A protein surface that mixes small apolar side chains with charged ones poses an awkward chemical problem: a binder must bury what hydrophobic area there is without stranding a charge away from water. The largely helical site considered here, on L-rhamnose mutarotase from Photobacterium, is such a surface.

The target sequence is: MKIFTKVLKINEHFNASEYIKAHQPENMWPENVAALAEIEVLDMELYLHDDTIIMTMITSDDFNHDIAMAKLATLPRQAEWEAYVAQFQGADKNQSAKDKWQPLERIYHFKTCQEFLN

The starting minibinder, of 74 residues, is: SSYEEFARAAQRFYASTIRRLLELLEETDDPEERAEILELLVAAAGRLMEYSGDGGDEEYEELLDRVIEALEEQ

Computed backbone of the complex, before any changes:
């Protein structure tokens, strides 16, 4: 499995209550859930802390992040989903989803340290 | 209108996708991955043209020409 961690910085226009509501199971768009599964996302979690949203994404071993994200964009209603959630994120109208979500720098990896010592 | 605002957002969304796919194509040597990128370029270009019908054609014409060139090079 591969793990990706990204962050989205929120601003004064962020509508936290609507953003959280949009991601509840009873409100979540089935097309987005299906699209994530289609590109081999195995699990995804969002966390809100202070002025940031943290995403963790678990994928298959052969997941090519950039190709998969481009594929996601072509699946049913994904442009509509992005426009819908952008209302609550306070995003610049000219900012793409890729530009909103930034990868986090991994500064420690236990398994790599174990392998180095062996 | 709300549809017009959505259509412009969709155009930006698919244009950004196309630009990224063209970059990936330049960075990718694996034939299977290249074939997938080209397939996605066709899909994304189709979506862009769908949302560009009434007034956006000229704005994205150069980008769509780049897609056609990429397809013809294969």
């Amino acid at each position: 499995m591969k793990i990706f961690t990204k962050v989205l910085k929120i601003n004064e226009h962020f509508n936290a209550s609507e953003y959280i509501k949009a991601h509840q199971p009873e409100n979540m768009w089935p097309e987005n859930v299906a699209a994530l599964a289609e590109i081999e996302v195995l699990d995804m979690e969002l966390y809100l802390h202070d002025d940031t949203i943290i995403m963790t994404m678990i994928t298959s071993d052969d997941f090519n992040h950039d190709i998969a994200m481009a594929k996601l964009a072509t699946l049913p209603r994904q442009a509509e989903w992005e426009a819908y959630v952008a209302q609550f994120q306070g995003a610049d109208k000219n900012q793409s989803a890729k530009d909103k979500w930034q990868p986090l720098e991994r500064i420690y990896h236990f398994k790599t340290c174990q392998e180095f010592l062996n | 209108s709300s549809y017009e605002e959505f259509a412009r957002a969709a155009q930006r969304f698919y244009a950004s996708t196309i630009r990224r796919l063209l970059e990936l194509l330049e960075e990718t040597d694996d034939p299977e991955e290249r074939a997938e990128i080209l397939e996605l370029l066709v899909a994304a270009a189709g979506r862009l043209m769908e949302y560009s019908g009434d007034g956006g054609d000229e704005e994205y014409e150069e980008l769509l020409d780049r897609v056609i060139e990429a397809l013809e090079e294969q």

All structures and effects on binding are computational predictions, not measurements. Each mutant is compared with the reference, the best design so far, and its changes are kept only if it becomes the new reference. Changed residues always belong to the binder, which meets the target through helices 1 and 2.

## Mutant 1

Once E33A, I37V and L40V are introduced, predicted binding is neither tighter nor weaker. Helix 2 loses its hydrogen bond to target N64, but the valines still cover target I67 and K71, suggesting that smaller apolar groups suffice there.

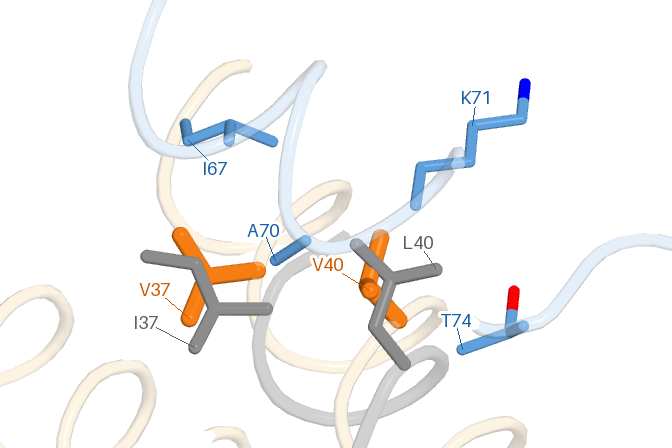
L40V and I37V (old side chains gray, new orange) beside target I67, A70 and K71 (blue). Dashes in these pictures mark polar contacts in a single prediction; the text goes by what most predictions agree on, which may be fewer bonds.

## Mutant 2

Were the binder to take on L24M, the expected result would be a loss of binding. On helix 1, methionine lies against target D66 and I67 just as leucine does. Elsewhere, contacts with target A73 and N64 lapse, but nothing local explains the decline.

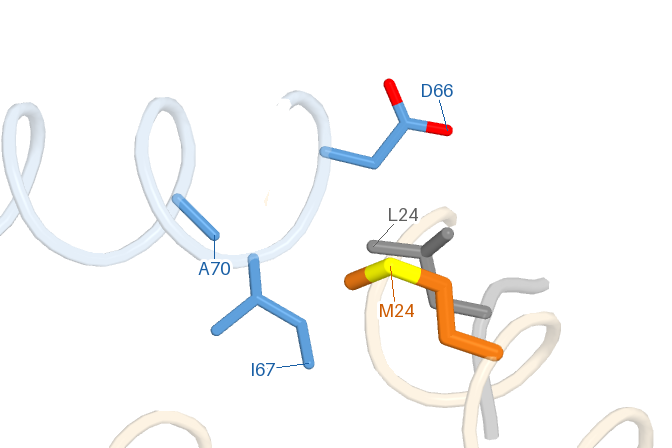
L24M beside target D66, I67 and A70.

## Mutant 3

Swapped into the reference, R12Y, Y14H and E36Y severely impair modelled binding. The original residues hydrogen-bond to the target backbone at K93 and A73 and rest against target I67. The mutant cannot be placed reliably, so the damage cannot be traced to any one contact.

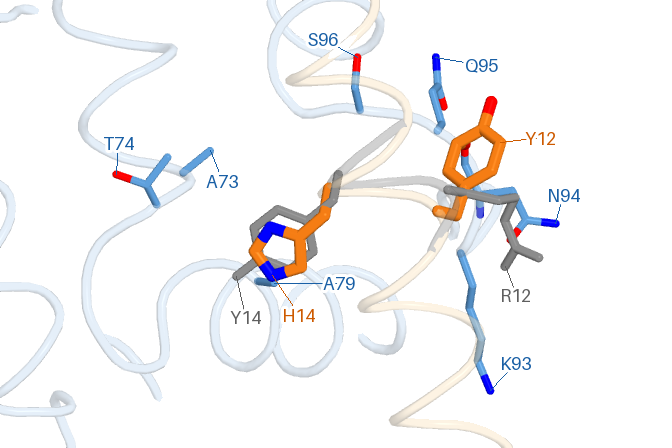
R12Y and Y14H with target A73, A79 and K93.

## Mutant 4

With R12Q, F13Q and L24M introduced, computed affinity stays about level. Helix 1 gives up backbone hydrogen bonds to target K93 and A73, while binder Q13 forms one to target Q95, perhaps in compensation.

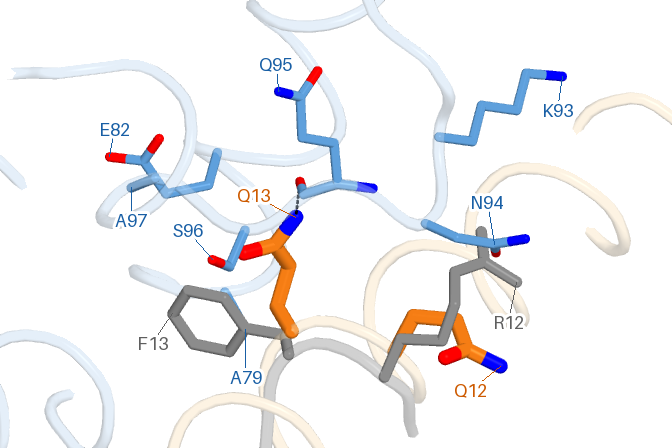
F13Q and R12Q near target E82, K93 and Q95.

## Mutant 5

Were the binder to adopt F13L alone, the predicted result would be improved binding. Leucine keeps the ring's contacts with target A73 and A79 and relinquishes those with polar Q78 and E82. A compact aliphatic group may suit this alanine patch better. This mutant becomes the reference.

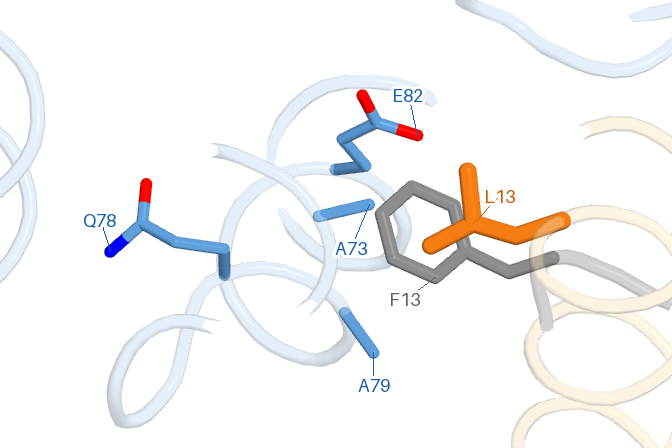
F13L among target A73, Q78, A79 and E82.

## Mutant 6

Placed in the new reference, L13Y, S16N and Y51A leave predicted binding much the same. Tyrosine regains target Q78 and E82, while binder positions 16 and 51 remain peripheral. In this company, a ring at position 13 is tolerated.

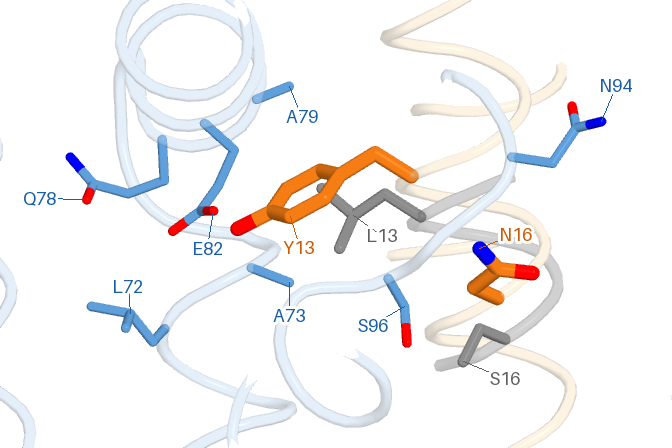
L13Y and S16N near target Q78, E82 and S96.

## Mutant 7

Once R20Q, E33D and E36R are introduced, the binder is predicted to become far weaker. Glutamine forfeits the salt bridge to target D66, and binder R36 all but leaves target I67 while putting positive charge near target K71. Either electrostatic change could be responsible.

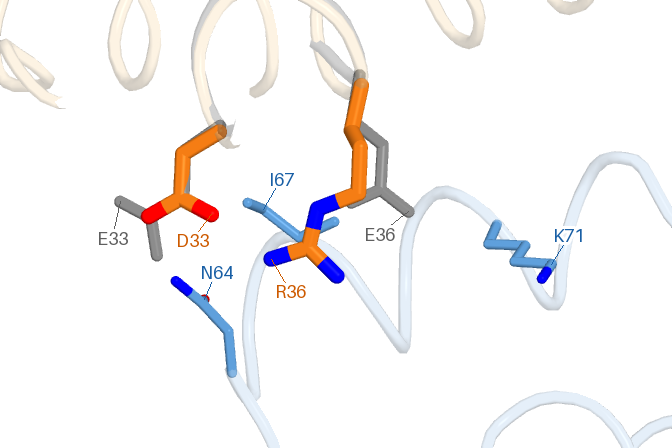
E33D and E36R near target N64, I67 and K71.

## Mutant 8

Were the binder to take on F6S, R20V and E33P, a large loss of binding would be expected. Serine abandons target A79, E80 and A83, and valine touches target D66 without pairing its charge. Proline loses target I67 and may also disturb helix 2.

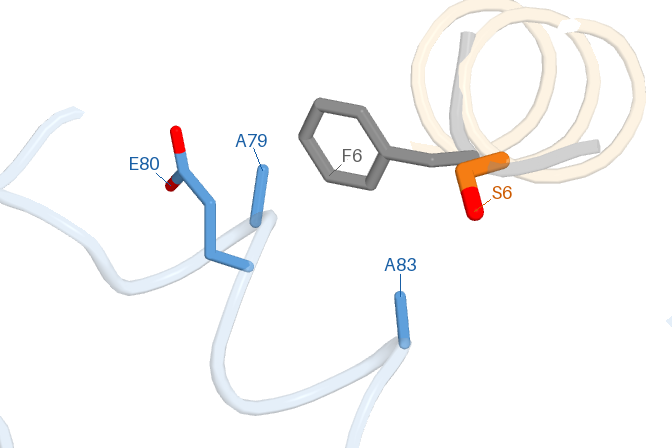
F6S beside target A79, E80 and A83.

## Mutant 9

Swapped into the reference, F6M, L13N and S16D scarcely alter computed binding. Methionine shifts to target Y84 and Q87, asparagine hydrogen-bonds to the backbone of target A79, and aspartate meets target K98. These gains may balance the lost hydrogen bonds to target K93 and A73.

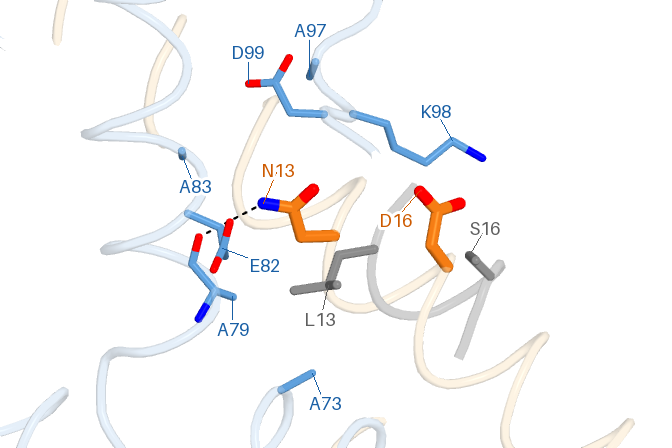
L13N and S16D near target A79 and K98.

## Mutant 10

Once A10I, E33N and A43I are introduced, the modelled complex becomes tighter. Binder I10 covers target A79 and E80, where alanine only grazes A79; N33 and I43 retain target I67 and T74, respectively. Added apolar burial is a plausible cause, although no change is isolated. All three pass into the reference.

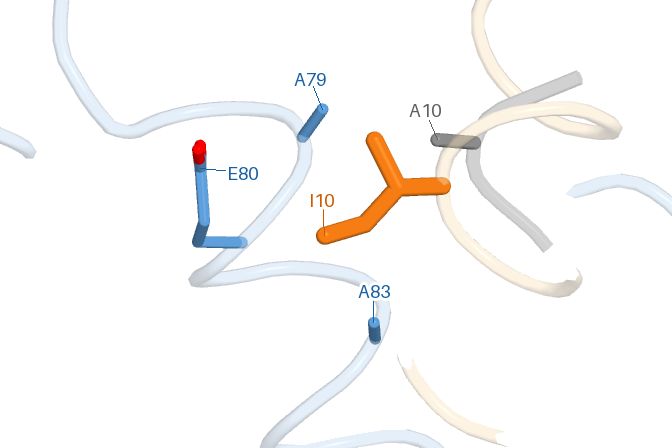
A10I beside target A79, E80 and A83.

## Mutant 11

Were the binder to acquire A9M, L24M and G55N, predicted binding would hardly move. Binder M9 reaches target A83 and K93, M24 keeps leucine's partners, and N55, in a loop, makes no lasting contact. Extra contact need not bring a net gain.

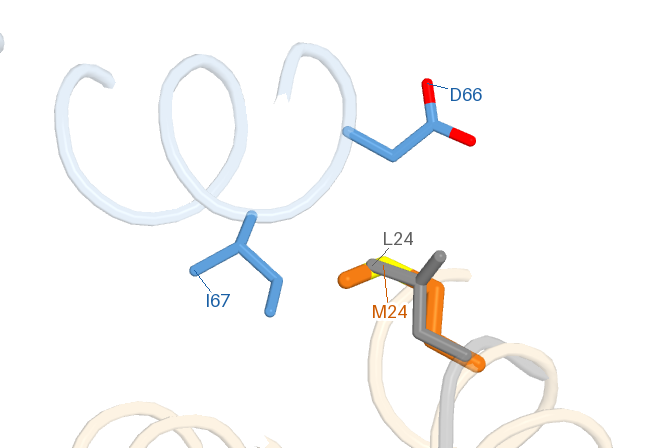
L24M beside target D66 and I67.

## Mutant 12

Built into the reference, F6A, T17Y and E23Q sharply reduce computed affinity. Alanine vacates target E80, A83 and Y84, and glutamine loses a glancing contact with target K98. Tyrosine adds contacts, including target M69 and the A97 backbone, but these apparently fail to compensate, or its bulk is itself costly.

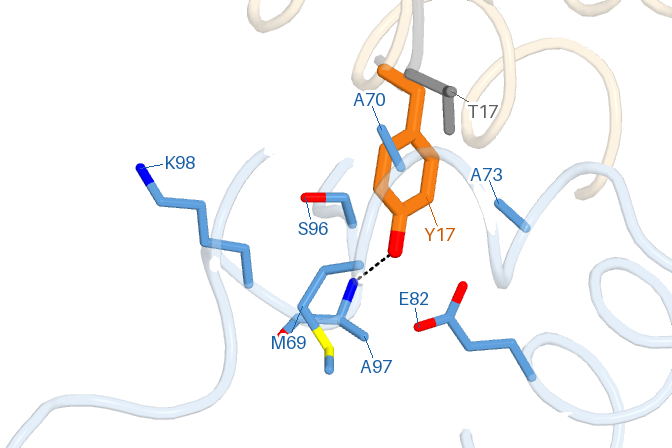
T17Y among target M69, A70, A73 and A97.

## Mutant 13

Once I10K, R20H and A44H are introduced, expected binding is far weaker, and no dependable binding mode emerges. The old contacts suggest two possible causes: removal of isoleucine from target A79 and E80, and loss of the arginine paired with target D66.

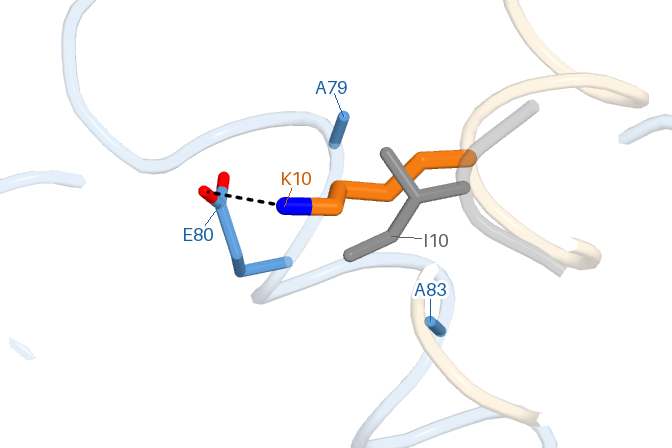
I10K with target A79, E80 and A83.

## Mutant 14

Were the binder to take on F6R, E32D and N33E, no real change in binding would be predicted. Arginine only brushes target A83 and Y84, and binder D32 stays off the interface. Binder E33 restores the hydrogen bond to target N64, possibly offsetting the lost ring.

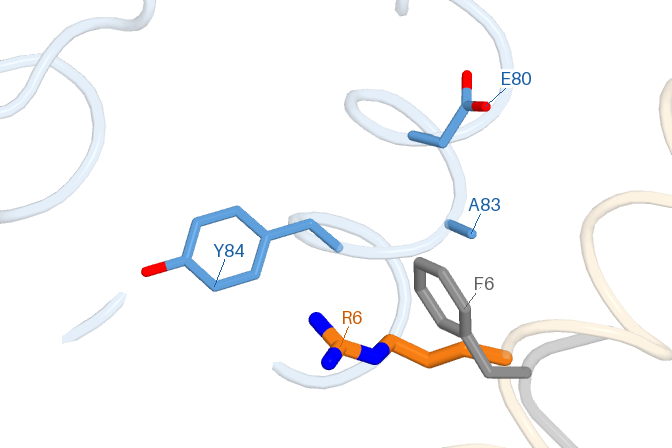
F6R beside target E80, A83 and Y84.

## Mutant 15

Swapped into the reference, L24M, R47K and Y51A boost predicted binding, and all are carried forward. The contacts do not explain why. Methionine, unfavorable alone in the starting design, keeps target D66 and I67, while the helix 2 changes remove hydrogen bonds to target T74 and E80.

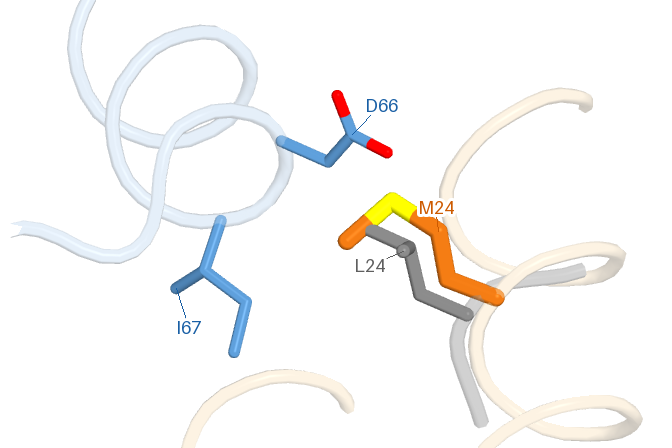
L24M against target D66 and I67.

## Mutant 16

With E36R, L40R and A44P introduced, modelled binding becomes much weaker, and the binder's position is uncertain. Arginines replace residues that lie on target I67, A70 and K71, and may be repelled by that lysine. Proline could also break helix 2.

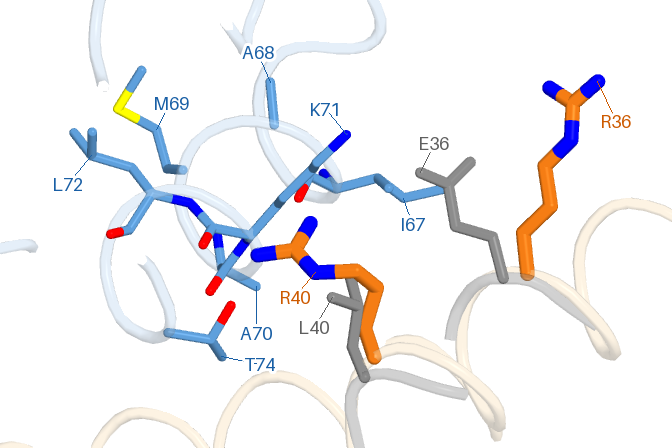
L40R and E36R, laid onto the reference pose, near target I67, A70 and K71.

## Mutant 17

Were the binder to adopt L13K, M24Q and E36V, the computed result would be a steep loss of binding. Lysine gains a salt bridge to target E82, but glutamine loses target I67 and valine hardly reaches it. Uncovering that isoleucine may outweigh the new ion pair.

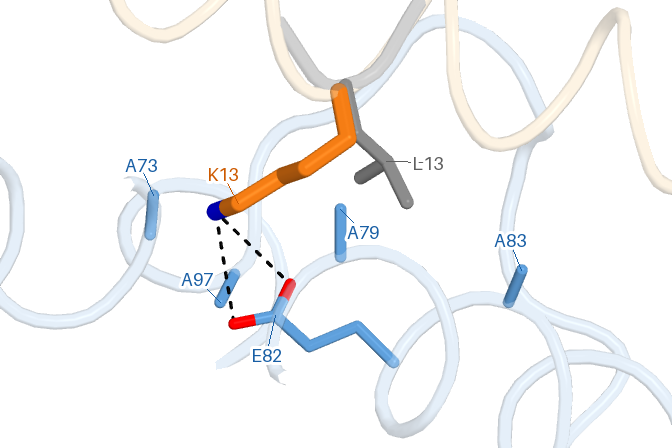
L13K among target A73, A79 and E82.

## The resulting design

The best design is mutant 15, predicted to bind far better than the start. It carries A10I, F13L, L24M, E33N, A43I, R47K and Y51A.

Its sequence is: SSYEEFARAIQRLYASTIRRLLEMLEETDDPENRAEILELLVIAAGKLMEASGDGGDEEYEELLDRVIEALEEQ

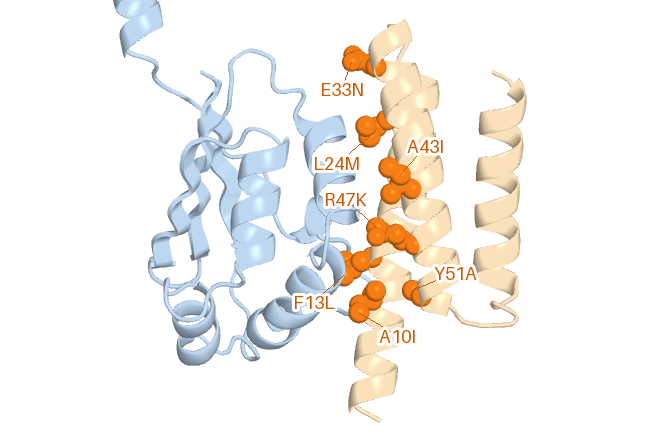
The final complex, with the target pale blue, the binder pale orange and changed side chains as orange spheres.

The predictions favor apolar coverage of two target patches. Binder F6, I10, L13 and Y14 cover the region from target A79 to Y84, while binder T17, L21, M24, I37, L40 and I43 line the stretch from target D66 to T74. Leucine at position 13 is the only gain shown in isolation, though aromatic and amide side chains are tolerated there in combination. Position 6 appears to need size more than aromaticity.

Among polar residues, the predictions favor keeping binder R20 against target D66 and binder E36 over target I67. Every mutant replacing either fares far worse, although always alongside other changes. The hydrogen bonds from binder positions 33, 47 and 51 appear dispensable. With the same caution about combined changes, the features to avoid are small residues at position 6, positive charge near target K71, and proline within helix 2.